Designing a minibinder against a winged helix-turn-helix regulator

The target is a winged helix-turn-helix transcriptional regulator from Actinomycetota, and the sequence used here may be one domain of it. The binding site is mostly helical. It combines a stretch near the N-terminus with a long later helix, and mixes leucines and aromatic rings with charged side chains.

The target sequence: MSRAVGTTLTALEDSTRRGVVEALAERRMSAGELASQLDVTPAFLTRHLRVLRDARIVRASLDAGDQRRHVYELRPEPLHELRDWADDVAAFWRRQLAGFADHVETSSTSRSDRRVRGGRSARR

The starting binder, 64 residues folded into two helices: SEEEEEERAIRELKRLFERAKKKIEYIEKNNPGDAYEQAKEFYRLLEVEVSKLKKILSRFLRRS

The two are predicted to dock like this:
Amino acid sequence: MSRAVGTTLTALEDSTRRGVVEALAERRMSAGELASQLDVTPAFLTRHLRVLRDARIVRASLDAGDQRRHVYELRPEPLHELRDWADDVAAFWRRQLAGFADHVETSSTSRSDRRVRGGRSARR
Amino acid sequence: SEEEEEERAIRELKRLFERAKKKIEYIEKNNPGDAYEQAKEFYRLLEVEVSKLKKILSRFLRRS
Repeated sequence: MSRAVGTTLTALEDSTRRGVVEALAERRMSAGELASQLDVTPAFLTRHLRVLRDARIVRASLDAGDQRRHVYELRPEPLHELRDWADDVAAFWRRQLAGFADHVETSSTSRSDRRVRGGRSARR
Repeated sequence: SEEEEEERAIRELKRLFERAKKKIEYIEKNNPGDAYEQAKEFYRLLEVEVSKLKKILSRFLRRS
């Protein structure tokens, strides 16, 4: 597991941070708007927004129409990377199991050919 | 709750992945004949938690 993927997983462990990400998936929001939607105080969100910003899952920018307030927006790239990692893990293990099954079948066929010459092969 | 279930799923995925890495290394060194059966077990457990993670991510990414 890459360090970036591990960081994203850790950032999403907390239910408040998942709530922030889900809210920002809908639209950009200020800390006050997030606090209102999640029914918490803006002070409560400060640490969580820092964790999400440090993980590059969100960014803060100045509103184009109002330079006096910061808005937060979702950065989906770490989430895409996490999803791709999840798909890669599943595909990797599926390939390993398929390789094992193919190897066993090939070995069993060869072993069956050798065993035709005697023993319990009469009961095949 | 859903929030607690999601937190648990993420924790379990991290735990299972780290265990899978260490267990495969041990099996390959000490008992390669059991590797298939143990890989099958870890894949089943991982797939459950990966599916839960992908459901969480789909809520975040449906607009991107």

All the structures and outcomes below were computed, not measured. Each trial changed the best design so far and was compared with it. Substitutions are always in the binder.

The first trial paired Glu6 to Lys with Phe60 to Trp, and predicted binding deteriorated sharply. Position 6, on the binder's first helix, traded a salt bridge with target Arg18 for one with target Glu22. Trp60, on the second helix, met the same target residues as phenylalanine had: Leu12, Arg18, Val21, Glu22 and Leu79. The reversed charge or the larger ring could have been responsible, and neither was kept.

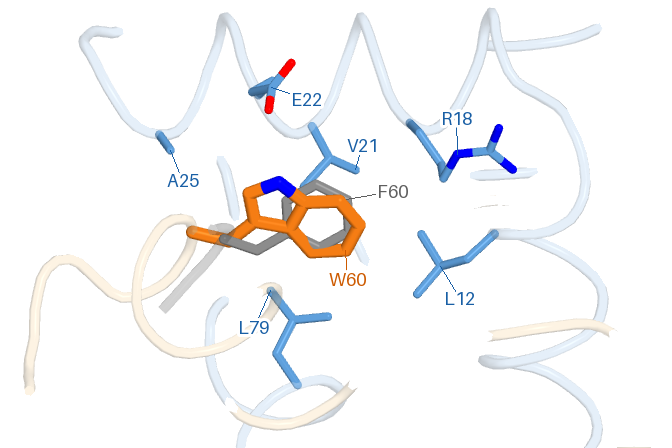
Phe60 to Trp near target Leu12, Arg18, Val21, Glu22 and Leu79, with the old side chain gray, the new one orange and target residues blue. The close-ups each come from a single predicted structure, whose polar contacts are dashed; some don't hold up in repeat predictions, and the text doesn't count them.

When Leu61 to Lys was made, predicted affinity fell steeply. The leucine, at the end of the second helix, had rested against target Leu79 and His80, and the variant could not be placed on the target with confidence. A charged side chain probably suits this greasy spot poorly.

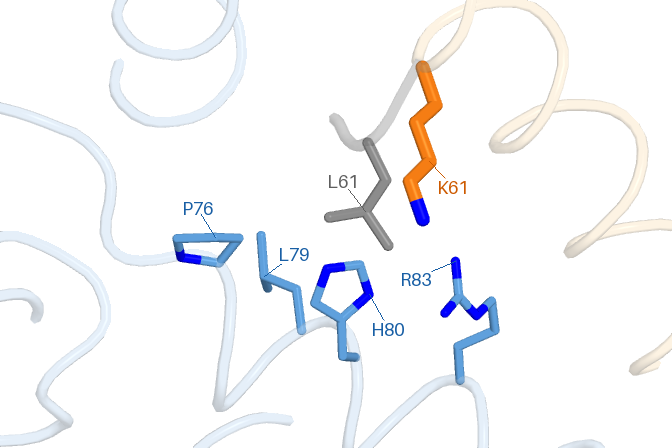
Leu61 to Lys, laid onto the earlier design's pose, near target Pro76, Leu79, His80 and Arg83.

Leu13 to Ala outperformed the starting design in the predictions and was carried forward. Leucine had pressed on target Trp85, whereas alanine made no lasting contact. Elsewhere, binder Phe17, Glu18 and Ile24 gained contacts with target Ala86, Met1 and Gln96 respectively, though binder Lys40 left target Leu97. Removing bulk may have let the first helix settle more comfortably.

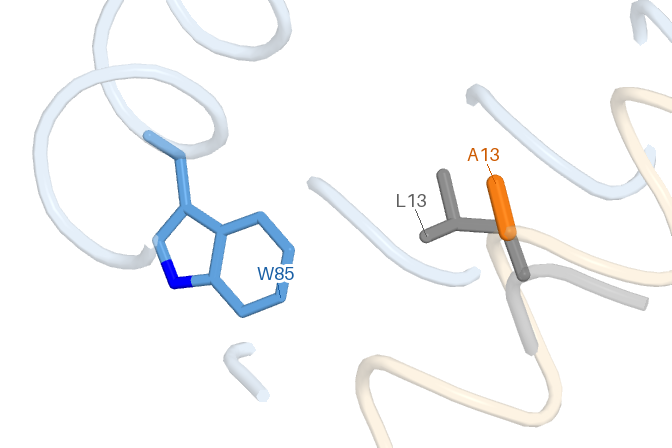
Leu13 to Ala beside target Trp85.

With Phe42 to Tyr and Ile56 to Trp, modelled binding became much weaker. Binder position 42 lost its contact with target Trp93. Ile56 had only grazed target Arg18, while tryptophan spread across the target's Leu12, Arg18, Val21 and Glu22, hydrogen bonding to the last. The whole binder shifted, bringing its Glu6 close to the like-charged target Glu22, so the new contacts may have come at the expense of overall fit.

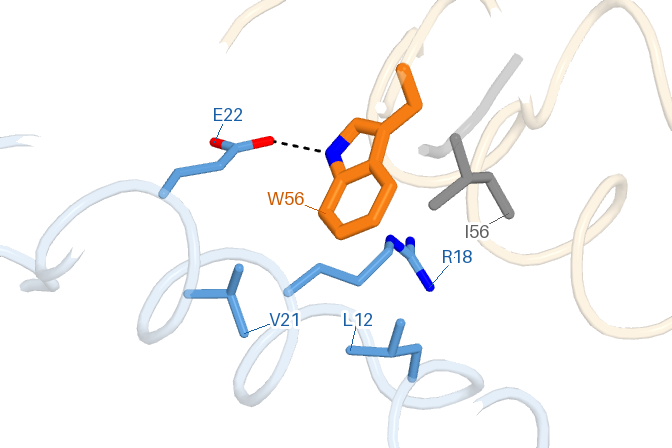
Ile56 to Trp near target Leu12, Arg18, Val21 and Glu22.

When Lys54 to His and Phe60 to Met were made, expected affinity was roughly preserved. His54 replaced a salt bridge to target Asp87 with a hydrogen bond and leaned on target Arg83. Met60 kept the target's Leu12, Arg18 and Val21 but no longer reached Glu22 or Leu79. An aromatic ring at 60 seemed dispensable in this pairing, which was not retained.

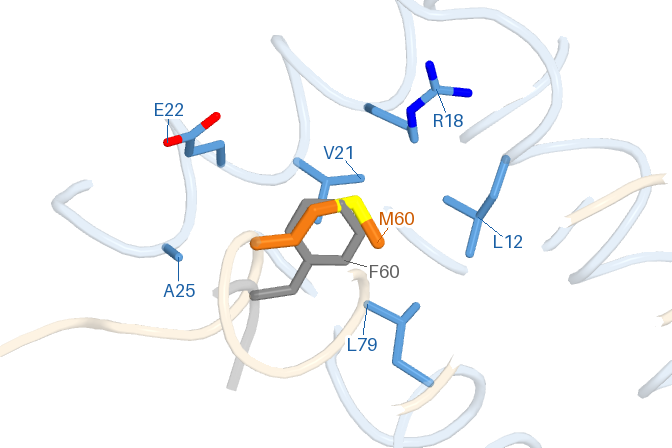
Phe60 to Met near target Leu12, Arg18, Val21, Glu22 and Leu79.

Lys54 to Arg underperformed the best design so far in predicted binding. Arginine preserved the salt bridge to target Asp87 but lost lysine's close packing against that residue. Its broad, flat tip may fit less neatly, which suggests that charge was not all that mattered here.

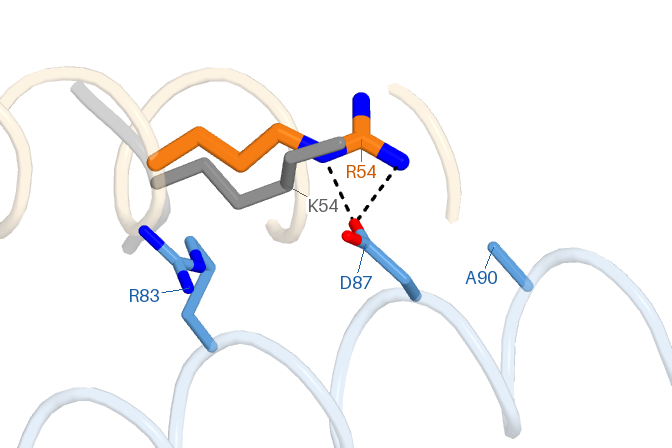
Lys54 to Arg near target Arg83, Asp87 and Ala90.

For Lys23 to Ile with Ile24 to Leu, both on the first helix, predicted binding worsened greatly. Position 23 still lay against target Trp93, and position 24 still met the target's Phe92, Trp93 and Gln96. The contacts do not explain the loss.

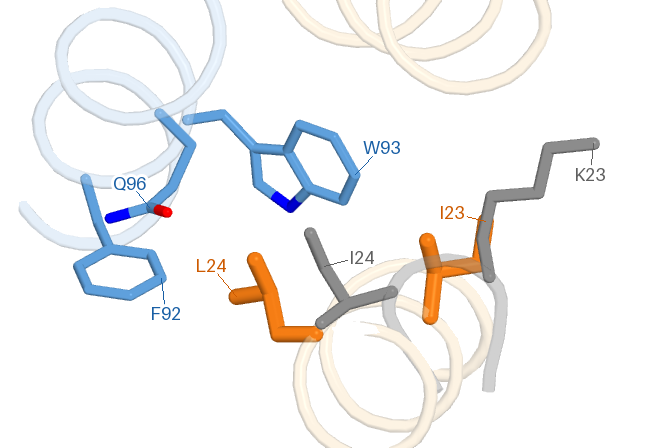
Lys23 to Ile and Ile24 to Leu near target Phe92, Trp93 and Gln96.

When Glu3 to Lys and Leu53 to Gly were made, computed affinity dropped heavily, and no reliable binding arrangement emerged. Glu3 had touched target Ser15 and formed a backbone hydrogen bond with target Arg18, while Leu53 had sat against target Leu9 and Leu82. Glycine removes that hydrophobic packing and tends to weaken helices, and lysine could repel the nearby arginine. Either may have contributed.

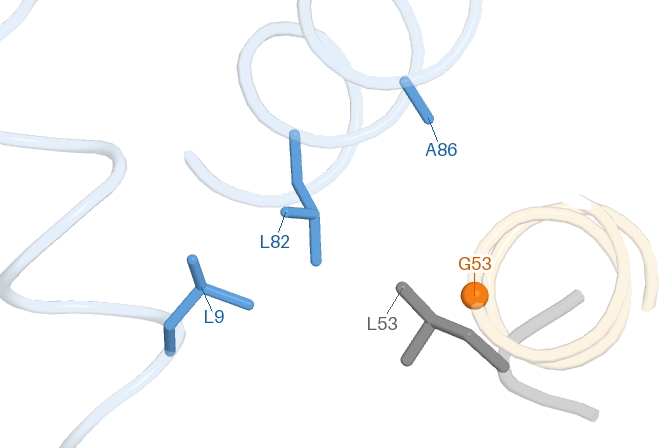
Leu53 to Gly near target Leu9, Leu82 and Ala86.

Glu7 to Pro with Arg59 to Ser ranked far below the best design so far, again with no dependable predicted complex. Glu7 had only brushed target Glu13 and Arg18, but proline lacks the backbone hydrogen a helix needs. Serine was also too short and uncharged to replace Arg59's salt bridge with target Glu22. The two effects could not be separated.

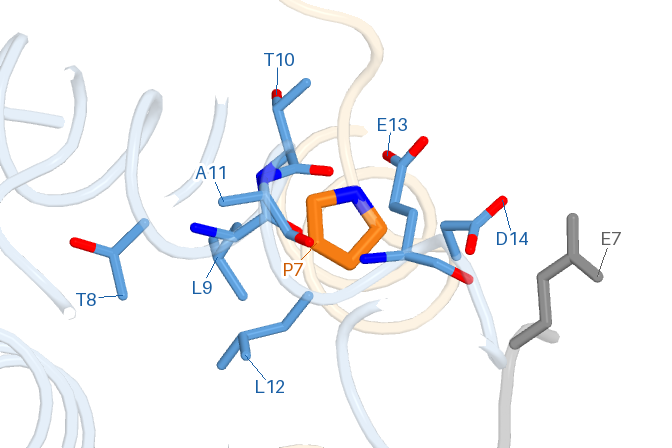
Glu7 to Pro, laid onto the earlier design's pose, beside target residues Thr8 through Asp14.

With Leu57 to Tyr, predicted binding deteriorated severely. The leucine, on the second helix, had nestled against target Leu82 and Arg83, and the variant's position on the target became uncertain. A long, rigid ring with a polar tip was probably too much for that space.

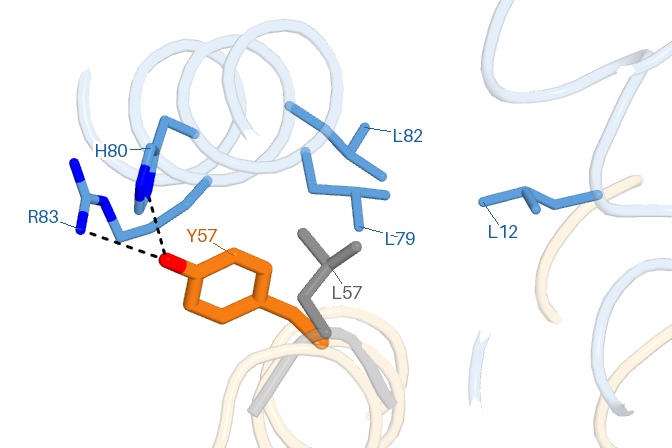
Leu57 to Tyr near target Leu12, Leu79, Leu82 and Arg83.

When Tyr43 to Leu and Phe60 to Leu were made, predicted affinity climbed, and both were kept. Leu43 gave up tyrosine's hydrogen bond to target Arg94 and its contact with Ala90, but stayed against the target's Trp93, Arg94 and Leu97. Leu60 held target Leu12, Arg18, Val21 and Leu79 while releasing Glu22. Binder Lys40 also returned to target Leu97. Compact hydrophobic side chains may sit more easily on these patches, though the credit belongs to the pair.

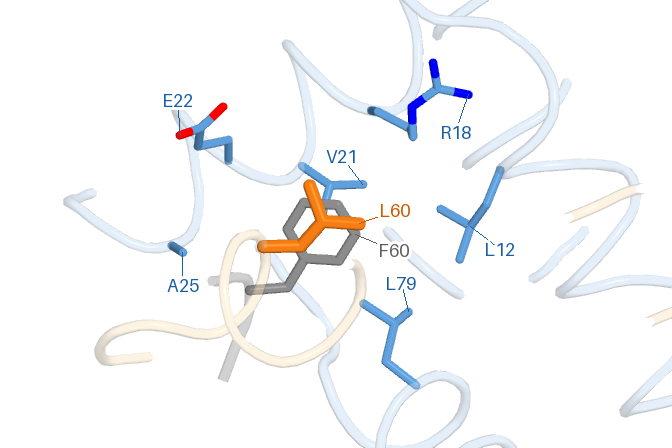
Phe60 to Leu near target Leu12, Arg18, Val21, Glu22 and Leu79.

Glu7 to Arg with Leu61 to Phe badly underperformed the best design so far in the model. Position 7 remained at the fringe of the interface. Phe61 added target Leu74 and His80 to leucine's contacts with Pro76 and Leu79, but binder Leu57 and Leu60 both lost target Leu79. The ring may have pushed its neighbors away, although the charge reversal at 7 could also have mattered.

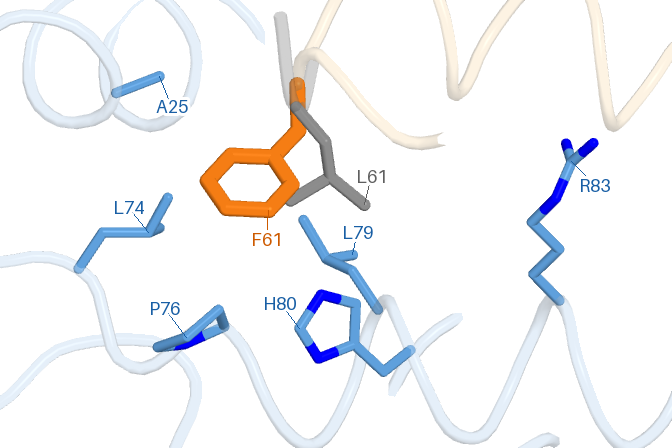
Leu61 to Phe near target Leu74, Pro76, Leu79 and His80.

For Lys23 to Tyr with Arg62 to Leu, expected binding was far poorer. Tyrosine lay on target Trp93 as lysine had. In the binder's tail, Arg62 had no consistent partner, and leucine merely skimmed target Ala25. Binder Phe17 lost target Met1 and binder Ile24 lost target Gln96, hinting at a disturbed first helix, but the cause was unclear.

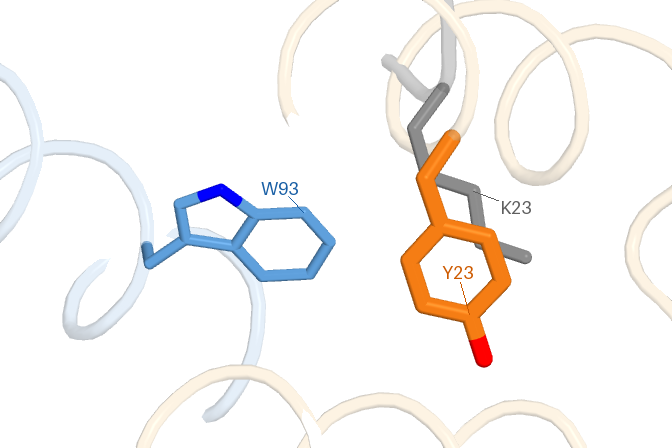
Lys23 to Tyr beside target Trp93.

When Glu3 to Ala was made, predicted affinity stayed about level, and the glutamate was left in place. Alanine lost the contact with target Ser15 but kept the backbone hydrogen bond with target Arg18. The glutamate side chain apparently added little.

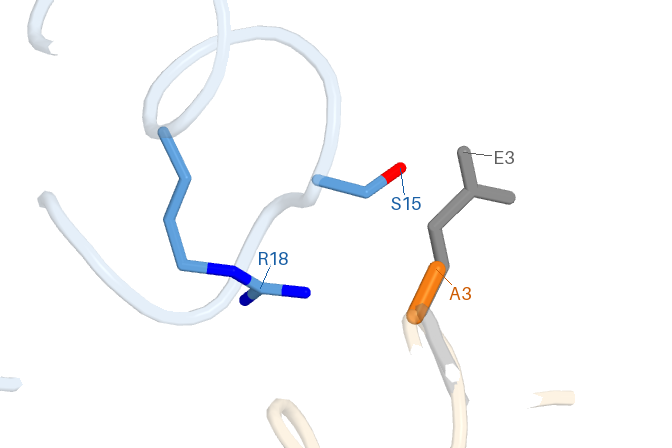
Glu3 to Ala near target Ser15 and Arg18.

Phe17 to Gln fell short of the best design so far in modelled affinity. From the first helix, phenylalanine had spanned the target's Met1, Leu9, Trp85 and Ala86, and glutamine retained only Trp85. A polar amide was probably a poor replacement for a ring on this nonpolar surface.

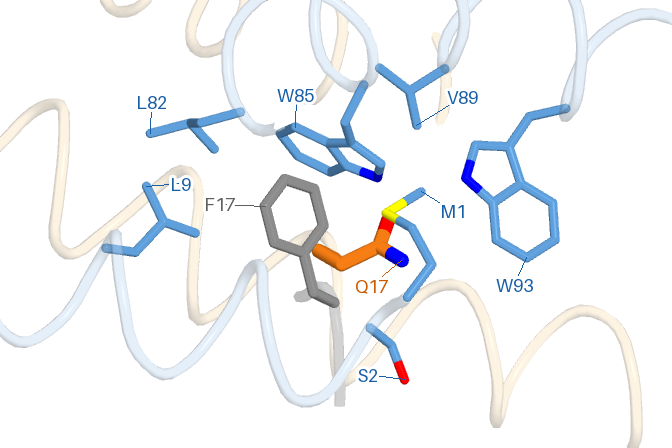
Phe17 to Gln near target Met1, Leu9, Trp85 and Val89.

With Glu3 to Ala and Lys14 to Ala together, predicted binding deteriorated sharply. Ala3 again kept its backbone hydrogen bond. Lys14 had lain along target Leu9, hydrogen bonded to Thr10 and formed a salt bridge with Glu13, and alanine left only a faint touch on Leu9. Since Glu3 to Ala alone had been about neutral, losing the lysine was the likely cause.

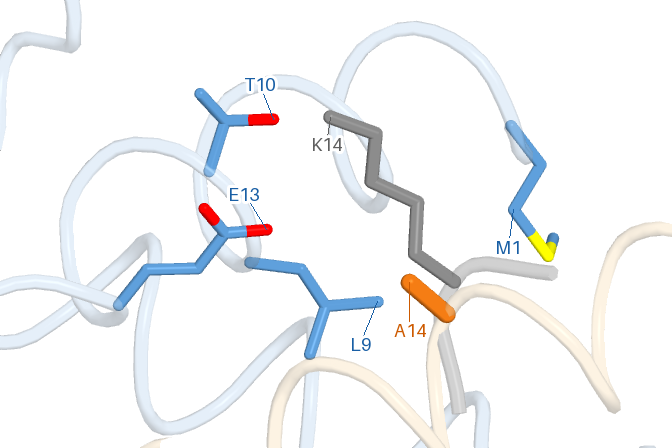
Lys14 to Ala near target Leu9, Thr10 and Glu13.

When Ala39 to Val and Arg63 to Glu were made, computed affinity rose, and both were carried forward. Valine, early in the second helix, kept alanine's contacts with target Trp93 and Phe100 and added Gln96 and Leu97. In the tail, Arg63 had hardly met target Ala25, whereas glutamate formed a salt bridge with target Arg83. Fuller packing and the new charge pair were both plausible contributors.

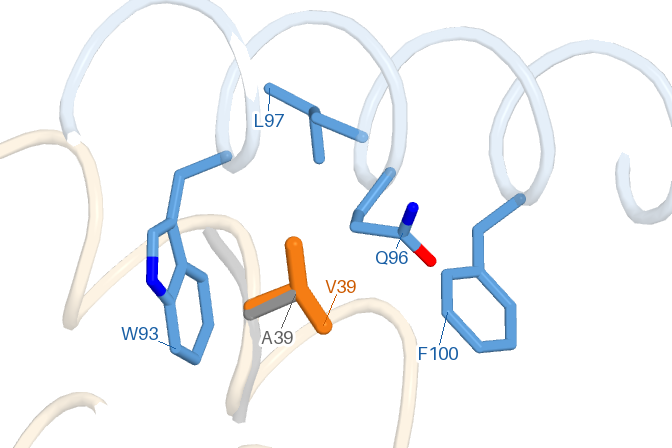
Ala39 to Val near target Trp93, Gln96, Leu97 and Phe100.

Phe17 to Trp with Val39 to Trp was predicted to underperform the best design so far by a wide margin. Trp17 kept target Trp85 but lost Met1, Leu9, Ala86 and Val89, and Trp39 lost target Phe100. The larger rings covered less of the target, perhaps because one or both could not settle into the available space.

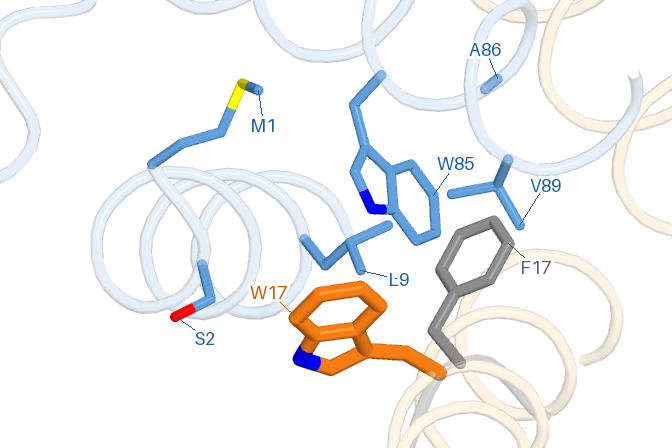
Phe17 to Trp near target Met1, Leu9, Trp85, Ala86 and Val89.

The best design overall carried Leu13 to Ala, Ala39 to Val, Tyr43 to Leu, Phe60 to Leu and Arg63 to Glu. It was predicted to bind far better than the starting design, with a confidently modelled interface.

The final sequence: SEEEEEERAIREAKRLFERAKKKIEYIEKNNPGDAYEQVKEFLRLLEVEVSKLKKILSRLLRES

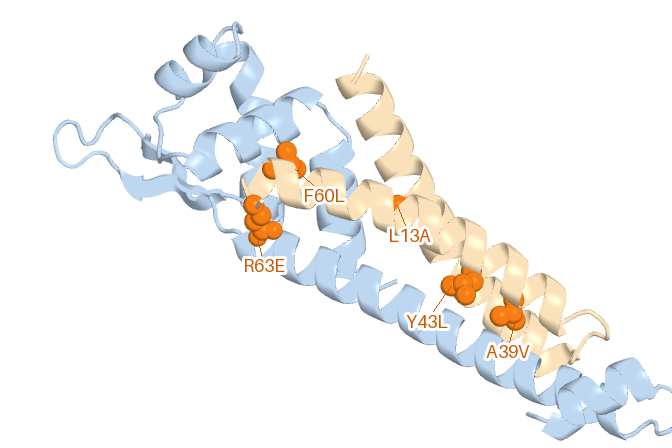
The whole final complex, with the target pale blue, the binder pale orange and side chains that differ from the start as orange spheres.

Against this target, the predictions favor a hydrophobic face built from modestly sized side chains. Binder leucines at 53, 57, 60 and 61 cover the region around the target's Leu9, Leu12, Leu79 and Leu82. Binder Ile24, Tyr36, Val39, Phe42 and Leu43 surround the stretch from target Trp93 to Phe100. Between these regions, the preferred binder has phenylalanine at 17 against target Trp85 and its neighbors, and a small alanine at 13.

Around that face, the predictions favor lysine at binder 14 for target Thr10 and Glu13, and lysine over arginine at 54 for target Asp87. The best design also paired its Glu6, Arg59 and Glu63 with target Arg18, Glu22 and Arg83, though none was tested alone. The predictions argue against tyrosine at 57, lysine at 61 and glutamine at 17. With less certainty, because these came in pairs, they also discourage new tryptophans at the interface and proline or glycine within the helices.